# Swapping side chains in an antibody against ribosomal protein uL23

The target is large ribosomal subunit protein uL23 from Onion yellows phytoplasma.

Target sequence: MNKYYDLVKAPIITELTNKLIERQNKYTFKVAKTANKVEIKKALESIFQVKVLSVNTRNVLPQFKRKGKFEGYTSGYKKAICKVAPGQKIEILANE

Starting antibody Fv, numbered sequentially along each chain (H: heavy, L: light; target residues are unprefixed): VH: QVQLQESGPGLVKPSETLSLTCTVSGGSTAVYSASWIRQPPGKGLEWIGYILFPEFTRYNPSLKSRVTISVDTSKKQFSLKLSSVTAADTAVYYCARLEYPGNRLYPVIWGQGTMVTVSS VL: QSALTQPASVSGSPGQSITISCTGTSSDVGRYNSVSWYQQHPGKAPKFMIYDVSRRPSGVSNRFSGSKSGNTASLTISGLQAEDEADYYCSSRASRIRVAFGGGTKLTVL

Predicted structure:
């Protein structure tokens, strides 16, 4: 069953997402553009052995970027914000 | 039952890239998280790095500039590349599957290891 | 970053109990319950023996127990048997990124 790991690409770790973990127990992930909320919930519960209460998704569109003399577009992706049950943590992603 | 098997060249020349594959067999779960650990002859275990997702890796800072860990989920394979090797990189190389037996991630299932010698 | 300190060797007679220490700092041992222990027989891969300081995975004998006090974790083997002769490693997370192993302890059964 490779499907769940193909859906979740990476955690998104920023100052804002760290605040979501600390304040709301919500974890943010980059996921496959084709992933739906039910698949993402099942994937995270299987991977981390936690209960996921809700998943909110948003498409992040490609953005034009200039870096020195080079220009191009970022790859678009889907962002998933996942609330984990109270009393549970995804330890490796939480601030220490 | 999940099993891991390391494979790759047993001898690597100095300054070249060490390249190993860890093949996962058995089991039914979609967990493709792994750690690479090495053990120089007669010495202790040294963590190299881990991969939790295709785009999420973490490396030992002492090796970070030379190491790349990746996964091919369709082949159930993890890869280790260590560039610019020296005799100090001679070791048994293990892959280990990461699991959550409780609330924390640990290397629960280990491969048998493969010896890599760096020599001219 | 700090290495986890283990004695180089310990010994005991069959039937006795022995303890192997693993001393670190507040950040890798004292503050969190992330210590794990591994047994390695000569020529073999390490075997996962203890996690979260004191919990045993399925299939590990209850003769193996773990604890900690302050910045020192301990592995205790009761009812020592000849097959317990092996190298033992502790491990812990020193940070979100770094994993540390102790230097290893050779257990000799007399």
């Amino acid at each position: 069953m490779n499907k769940y790991y193909d859906l979740v690409k990476a955690p998104i770790i920023t100052e804002l997402t760290n605040k979501l973990i600390e304040r709301q127990n919500k974890y943010t992930f980059k996921v496959a553009k084709t992933a739906n909320k039910v698949e993402i919930k099942k994937a995270l519960e299987s991977i981390f052995q936690v209960k996921v209460l809700s998943v909110n998704t948003r498409n992040v569109l490609p953005q034009f970027k200039r870096k020195g003399k080079f220009e191009g577009y970022t790859s678009g992706y889907k962002k998933a914000i996942c609330k984990v049950a109270p009393g549970q943590k995804i330890e490796i992603l939480a601030n220490e | 039952q999940v099993q891991l098997q390391e494979s790759g060249p047993g001898l690597v020349k100095p300054s070249e890239t060490l390249s190993l594959t860890c093949t996962v067999s058995g089991g039914s779960t979609a967990v493709y998280s792994a750690s690479w650990i090495r053990q120089p002859p007669g010495k202790g275990l040294e963590w190299i790095g881990y991969i939790l997702f295709p785009e999420f890796t973490r490396y030992n800072p002492s090796l970070k500039s030379r190491v790349t860990i990746s996964v091919d989920t369709s082949k159930k394979q993890f890869s280790l590349k260590l560039s610019s090797v020296t005799a100090a990189d001679t070791a048994v190389y293990y892959c280990a599957r990461l699991e959550y037996p409780g609330n924390r991630l640990y290397p629960v299932i280990w491969g048998q290891g493969t010896m890599v010698t760096v020599s001219s | 970053q700090s290495a986890l300190t283990q004695p180089a060797s310990v010994s005991g007679s069959p039937g006795q109990s022995i303890t192997i220490s693993c001393t670190g700092t507040s950040s890798d041992v004292g503050r969190y319950n992330s210590v794990s222990w591994y047994q390695q027989h000569p020529g073999k891969a390490p075997k996962f023996m203890i996690y979260d300081v004191s919990r045993r995975p399925s299939g590990v004998s209850n003769r193996f127990s773990g604890s900690k006090s302050g910045n020192t974790a301990s592995l205790t083997i009761s009812g020592l048997q000849a097959e317990d002769e092996a190298d033992y490693y502790c491990s812990s997370r020193a940070s979100r990124i770094r994993v540390a192993f102790g230097g290893g302890t050779k257990l000799t059964v007399l």

All structures and shifts in binding here are computed, and none has been checked by experiment.

## Round 1: H:E55R

Q: What does reversing a charge in CDR-H2 do?

A: Predicted binding is greatly reduced. H:Glu55 forms a salt bridge with Lys30 and rests against Lys9, sharing a backbone hydrogen bond with it. Arginine probably repels these lysines, although the variant cannot be placed reliably.

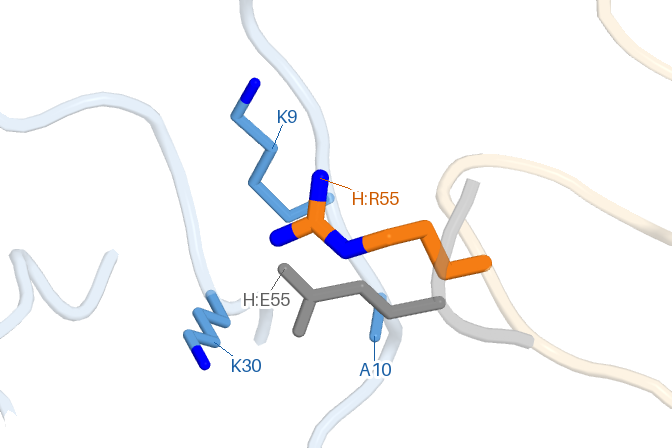
H:E55R overlaid on the earlier pose, old side chain gray and new orange, with target Lys9, Ala10 and Lys30 blue. In every panel, a dashed line is a polar contact in that particular model; some don't hold up in repeat predictions, and the text doesn't count them.

## Round 2: H:L52G + H:R104H

Q: What about glycine in CDR-H2 with histidine in CDR-H3?

A: The pair scores far below the starting design. H:Leu52 lies against Ile92, and H:Arg104 pairs with Glu91. No dependable model emerges, but glycine removes a hydrophobic side chain and histidine is usually uncharged, so either could be responsible.

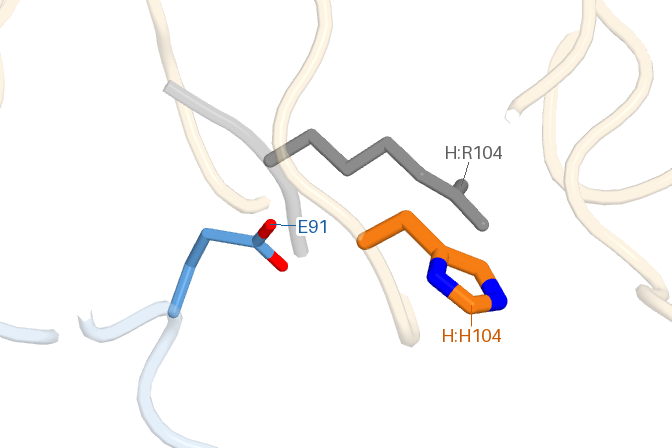
H:R104H with target Glu91.

## Round 3: H:L52I

Q: Does it matter where this side chain branches?

A: Predicted binding is essentially unchanged. Isoleucine meets Ile92 as leucine does, suggesting that either aliphatic shape serves. The starting design is kept.

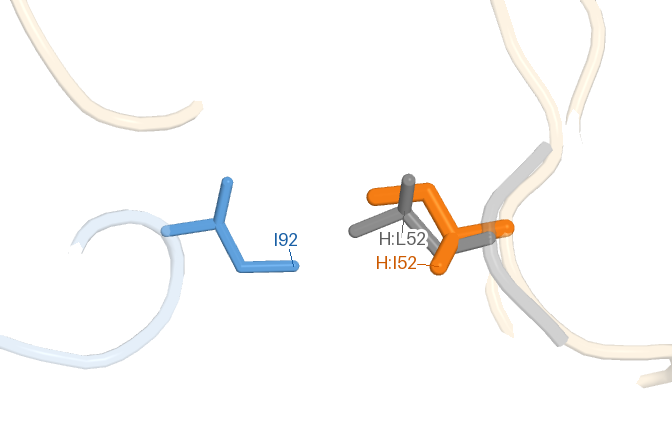
H:L52I beside target Ile92.

## Round 4: H:E55L + H:Y100R

Q: Suppose one loop loses an acid while another gains a base?

A: This is a much poorer predicted binder. H:Leu55 only grazes Lys9 and Ala10, without glutamate's salt bridge or backbone bond. In CDR-H3, H:Arg100 keeps tyrosine's contact with Phe48 and adds a hydrogen bond to the Ile47 backbone. Losing the glutamate seems the likelier cause, though neither swap is isolated.

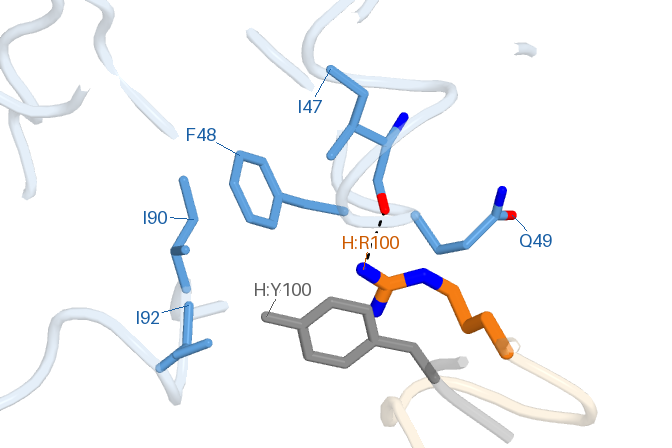
H:Y100R with target Ile47, Phe48 and Gln49.

## Round 5: H:Y100V

Q: How does a small valine compare with this tyrosine?

A: It is predicted to be tolerated, with no clear gain, and is not adopted. Tyrosine leans on Phe48, whereas valine merely brushes Ile47, Phe48 and Gln49. The ring apparently contributes little at this stage.

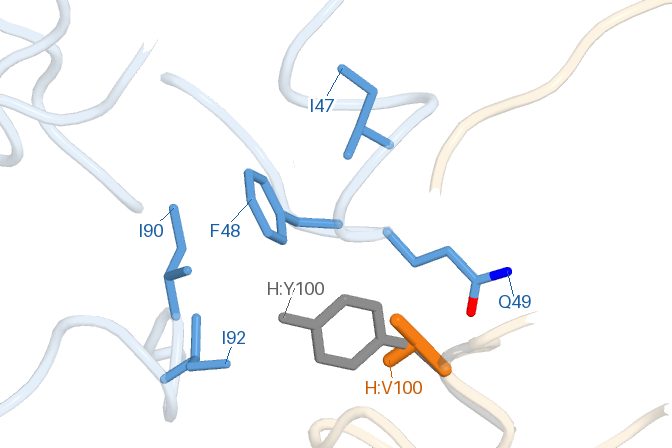
H:Y100V near target Ile47, Phe48 and Gln49.

## Round 6: H:S28V

Q: And a valine in CDR-H1?

A: It scores about level with the starting design, so serine stays. Neither residue holds a stable contact with the target, and new packing between H:Glu55 and Lys30 makes no evident difference.

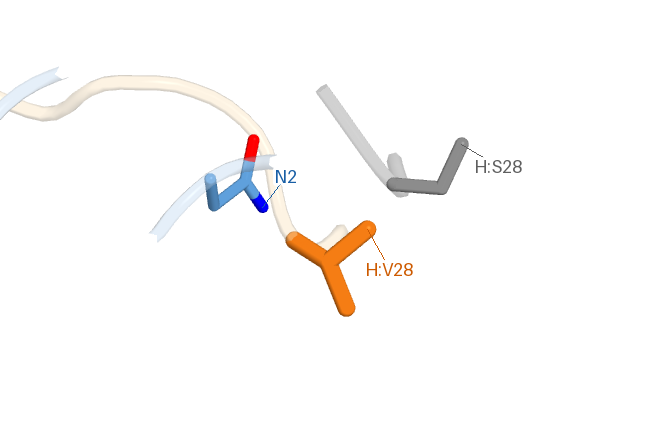
H:S28V with target Asn2.

## Round 7: H:F56Y + L:V29I

Q: What comes of an extra hydroxyl in CDR-H2 and an extra carbon in CDR-L1?

A: Predicted binding is improved, and both swaps enter the best design so far. H:Tyr56 covers Pro11 and Ile13 just as phenylalanine does, while neither L:Val29 nor L:Ile29 steadily reaches the target. Elsewhere, H:Tyr32 gains contact with Ile47. That may help, but the contacts do not reveal which swap matters.

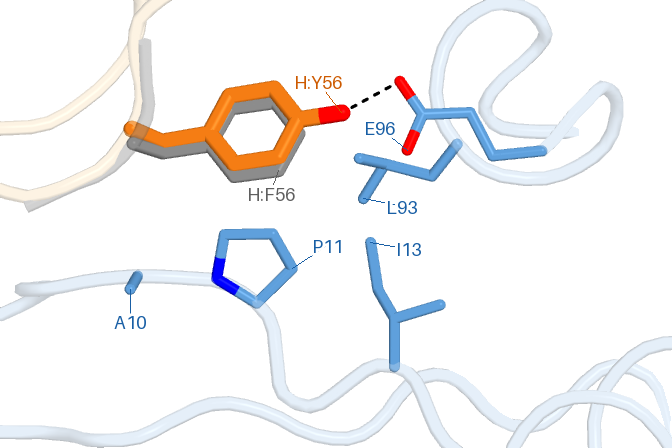
H:F56Y with target Pro11, Ile13 and Leu93.

## Round 8: H:F53L

Q: What happens when leucine replaces a CDR-H2 ring surrounded by target residues?

A: The variant scores far above the round 7 design and becomes the best design so far. H:Phe53 sits among Val8, Lys9, Ala10, Pro11, Phe29 and Phe48. Leucine trades Pro11 for Ile47 and keeps the rest of this largely hydrophobic patch.

CDR-H3 gains too: H:Tyr100 makes a backbone hydrogen bond to Gln49, and H:Asn103 meets Gln88 and bonds to the Lys89 backbone. The smaller side chain may let the whole antibody settle more closely.

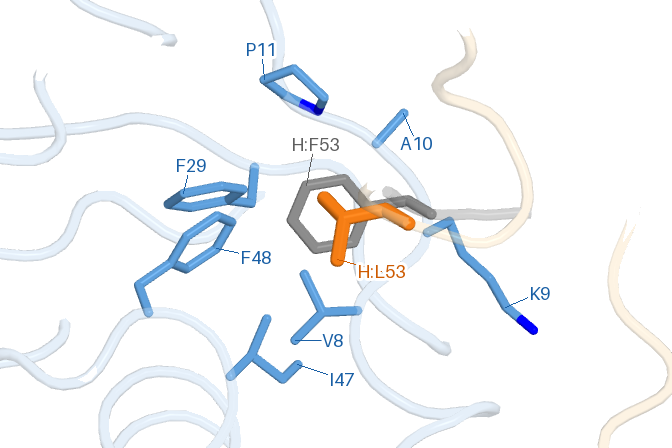
H:F53L among target Val8, Pro11, Phe29, Ile47 and Phe48.

## Round 9: H:E55Q + L:R93L

Q: What if each chain gives up a charge?

A: The result is far inferior by the score. H:Gln55 preserves the Lys9 contacts but loses the Lys30 salt bridge. In CDR-L3, L:Arg93 pairs with Glu91 and lies against Ile92, whereas leucine hardly reaches Ile92. The lost charge pairs plausibly explain the drop, even though H:Arg104 picks up a bridge to Glu91.

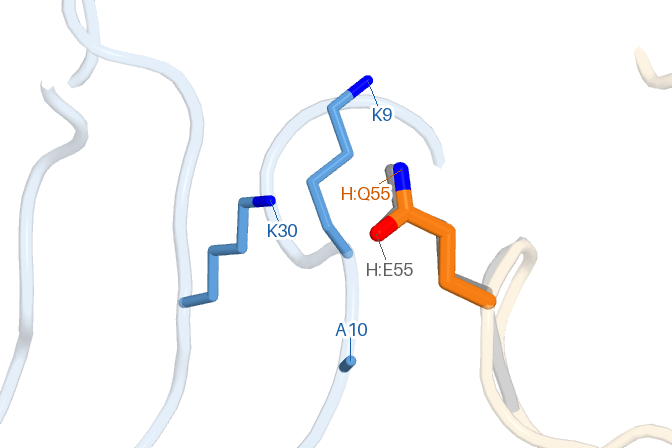
H:E55Q with target Lys9, Ala10 and Lys30.

## Round 10: H:Y32N + H:L105T

Q: How do smaller polar residues fare in CDR-H1 and CDR-H3?

A: Predicted binding is reduced. H:Tyr32 spans Tyr4, Tyr5, Ser46 and Ile47, but asparagine retains only Tyr5. H:Thr105 just skims Ile92, where leucine packs. Both swaps give up contact, so the cost may be shared.

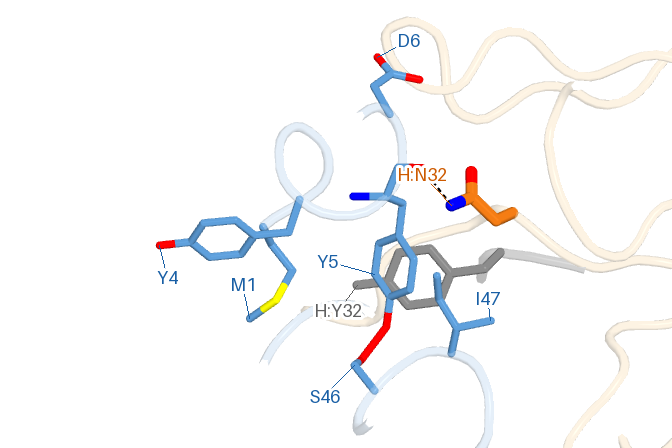
H:Y32N with target Tyr4, Tyr5, Ser46 and Ile47.

## Round 11: H:L52F

Q: What does an aromatic ring do beside Ile92?

A: It is predicted to be severely damaging. H:Phe52 keeps Ile92 and also reaches Phe48, but H:Leu53 loses Phe48, H:Tyr32 loses Ile47, and framework H:Thr73 loses Tyr5. The ring seems to win its new contact by crowding out its neighbors.

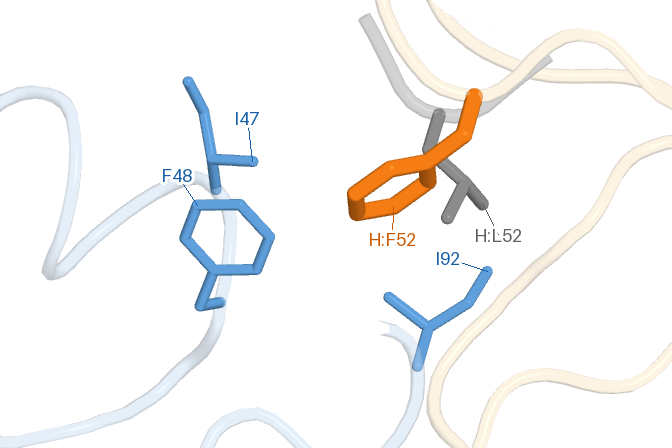
H:L52F with target Ile47, Phe48 and Ile92.

## Round 12: H:R58K + H:P101L

Q: Do swaps on the fringe of the interface register?

A: These score below the best design so far. In CDR-H2, H:Lys58 grazes Glu96, whereas arginine has no lasting contact. In CDR-H3, H:Leu101 loses proline's faint touch on Gln49, and the loop's hydrogen bonds to Gln49 and Lys89 disappear. Proline's rigidity may support that loop, though it is not tested alone.

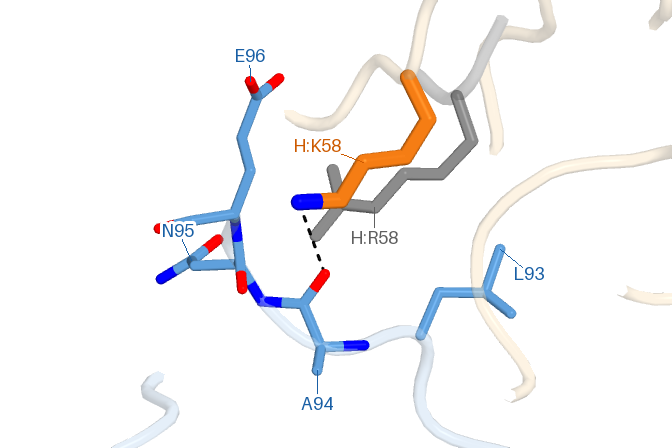
H:R58K near target Leu93, Asn95 and Glu96.

## Round 13: H:Y32P

Q: How does proline suit this CDR-H1 position?

A: It yields a poorer predicted binder. Like asparagine, proline keeps only Tyr5 of tyrosine's partners, and the hydrogen bond from H:Thr73 to Asp6 also goes. Shorter reach is a likely cause, perhaps compounded by a constrained backbone.

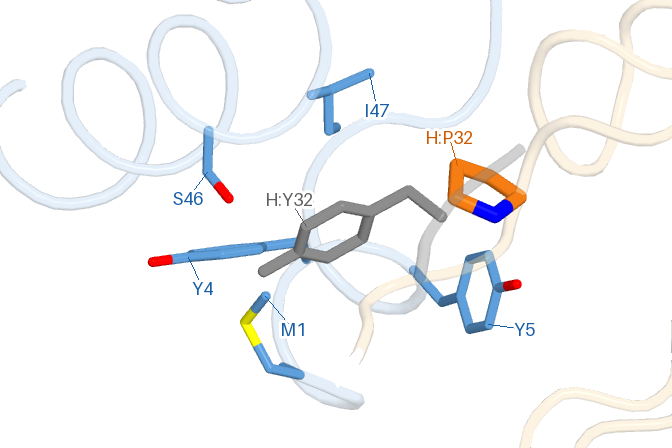
H:Y32P with target Tyr4, Tyr5, Ser46 and Ile47.

## Round 14: H:Y56N

Q: What follows when an amide replaces this CDR-H2 ring?

A: Predicted binding is sharply reduced. H:Tyr56 now lies across Pro11, Ile13 and Leu93. Asparagine touches Ala10 and Pro11 and hydrogen-bonds to Asn95 and the Leu93 backbone, but leaves Ile13, while H:Tyr50 moves from Ile92 to Leu93. The new hydrogen bonds apparently cannot repay the lost nonpolar packing.

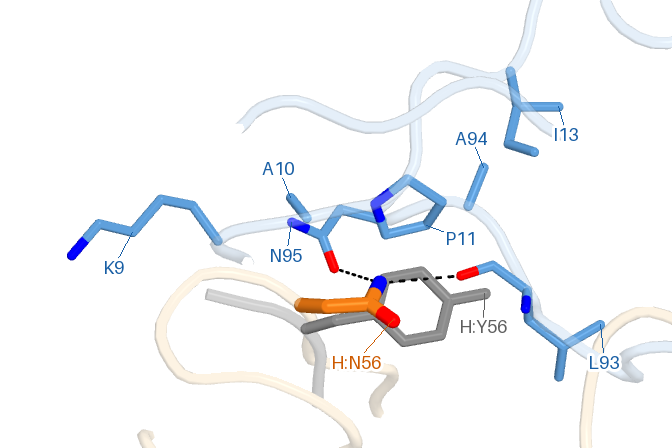
H:Y56N with target Pro11, Ile13, Leu93 and Asn95.

## Round 15: H:L53M + H:Y56L

Q: Are hydrophobic side chains interchangeable in CDR-H2?

A: This pair scores far below the best design so far. H:Met53 loses Ile47, and H:Leu56 keeps only Pro11. The antibody shifts, and CDR-H3 loses its bonds to Gln49 and Lys89. Shape appears to matter alongside hydrophobicity, though the two effects cannot be separated.

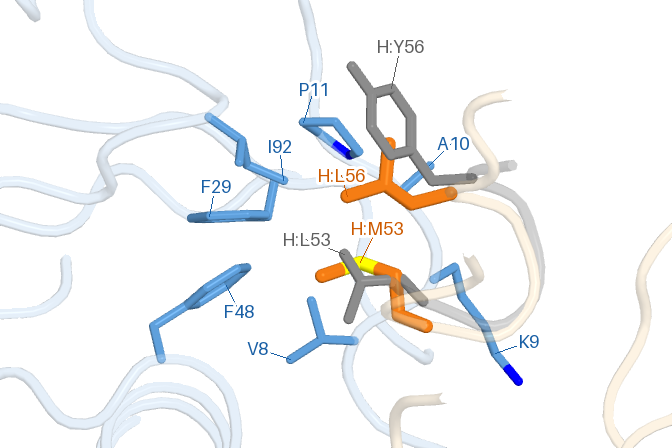
H:L53M + H:Y56L with target Val8, Pro11, Phe29 and Phe48.

## Round 16: H:Y32F + H:Y50H

Q: What if two tyrosines become other aromatic residues?

A: The variant is inferior by the score. H:Phe32 gains a backbone hydrogen bond to Tyr5 but leaves Tyr4, Ser46 and Ile47. In CDR-H2, H:His50 lacks tyrosine's contact with Ile92. Either loss could contribute.

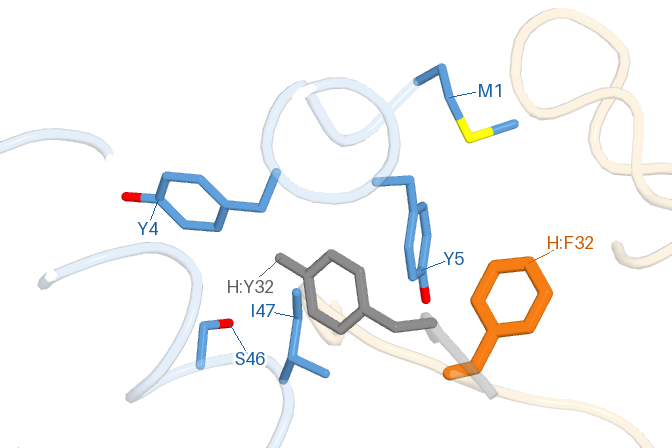
H:Y32F with target Tyr4, Tyr5, Ser46 and Ile47.

## Round 17: H:E55W + H:Y100F

Q: How does the interface respond to tryptophan for the acid, plus one less hydroxyl?

A: The combination is predicted to be highly damaging. The antibody sits differently: H:Trp55 abandons Lys9 and Lys30 for Ala10, Pro11, Phe29 and Phe48, and H:Phe100 moves from Phe48 and Gln49 to Tyr4, Tyr5 and Ser46. Tryptophan may be competing for the patch that H:Leu53 normally fills.

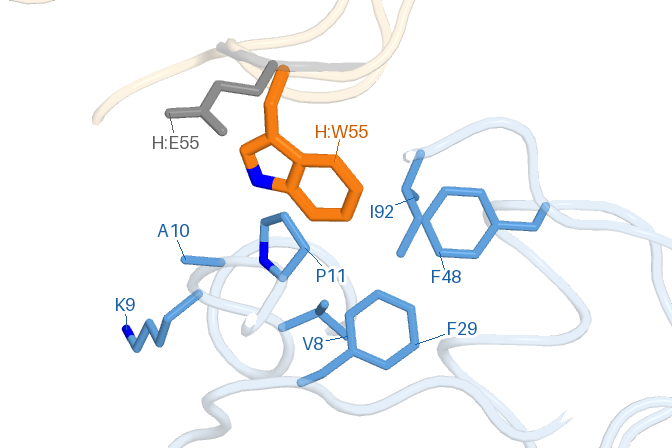
H:E55W with target Ala10, Pro11, Phe29 and Phe48, the old binder overlaid on the new pose.

## Round 18: H:L52H + L:R93I

Q: What about changing two residues that both touch Ile92?

A: The outcome is a much poorer predicted binder. H:His52 adds Phe48 while H:Tyr32 loses Ile47, echoing round 11. L:Ile93 keeps neither arginine's Glu91 salt bridge nor its Ile92 contact. Crowding and lost charge may both count.

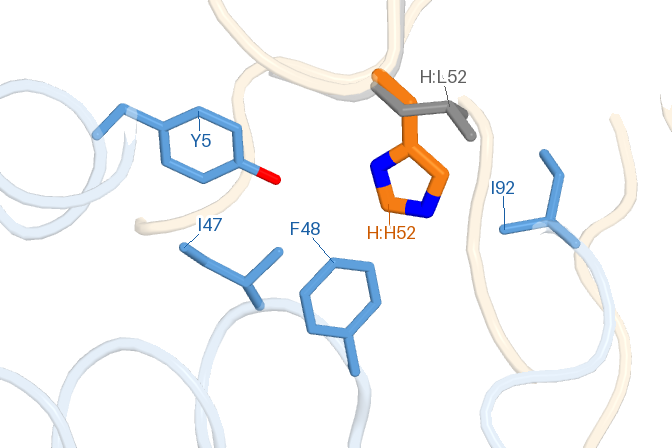
H:L52H with target Ile47, Phe48 and Ile92.

## The resulting design: H:F53L + H:F56Y + L:V29I

The round 8 design is the best overall, scoring far above the start, with a confidently modelled interface.

Final sequence: VH: QVQLQESGPGLVKPSETLSLTCTVSGGSTAVYSASWIRQPPGKGLEWIGYILLPEYTRYNPSLKSRVTISVDTSKKQFSLKLSSVTAADTAVYYCARLEYPGNRLYPVIWGQGTMVTVSS VL: QSALTQPASVSGSPGQSITISCTGTSSDIGRYNSVSWYQQHPGKAPKFMIYDVSRRPSGVSNRFSGSKSGNTASLTISGLQAEDEADYYCSSRASRIRVAFGGGTKLTVL

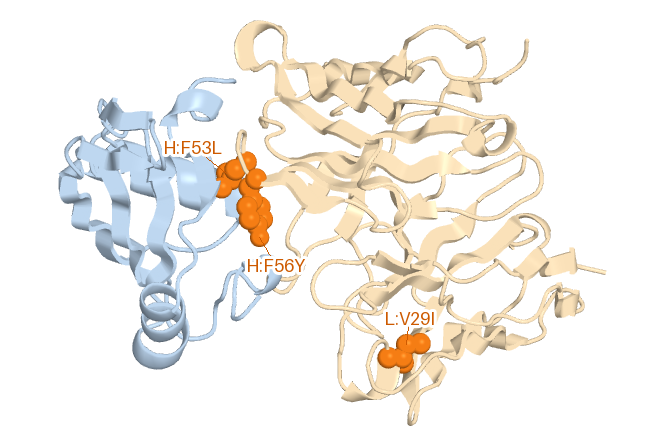
The final complex, target pale blue and binder pale orange, with the side chains of H:F53L + H:F56Y + L:V29I as orange spheres.

## What does this target want?

The predictions favor well-fitted hydrophobic side chains flanked by complementary charges, with CDR-H2 at the center. H:Leu53 suits the patch around Val8, Phe29, Ile47 and Phe48 much better than phenylalanine. Beside it, they favor acidic H:Glu55 facing Lys9 and Lys30, an aromatic ring such as H:Tyr56 over Pro11 and Ile13, and leucine or isoleucine at H:52 against Ile92.

Around that core, H:Tyr32 supplies reach from Tyr4 to Ile47, while H:Tyr100 and H:Asn103 add hydrogen bonds involving the backbone. Keeping H:Tyr50 and H:Leu105 on Ile92, positive L:Arg93 by Glu91, and H:Pro101 also looks favorable, although that evidence comes from paired swaps.

The predictions argue against rings at H:52, losing the acid at H:55, and short side chains at H:32 or H:56. A new local contact deserves caution when others vanish elsewhere, particularly the CDR-H3 bonds to Gln49 and Lys89.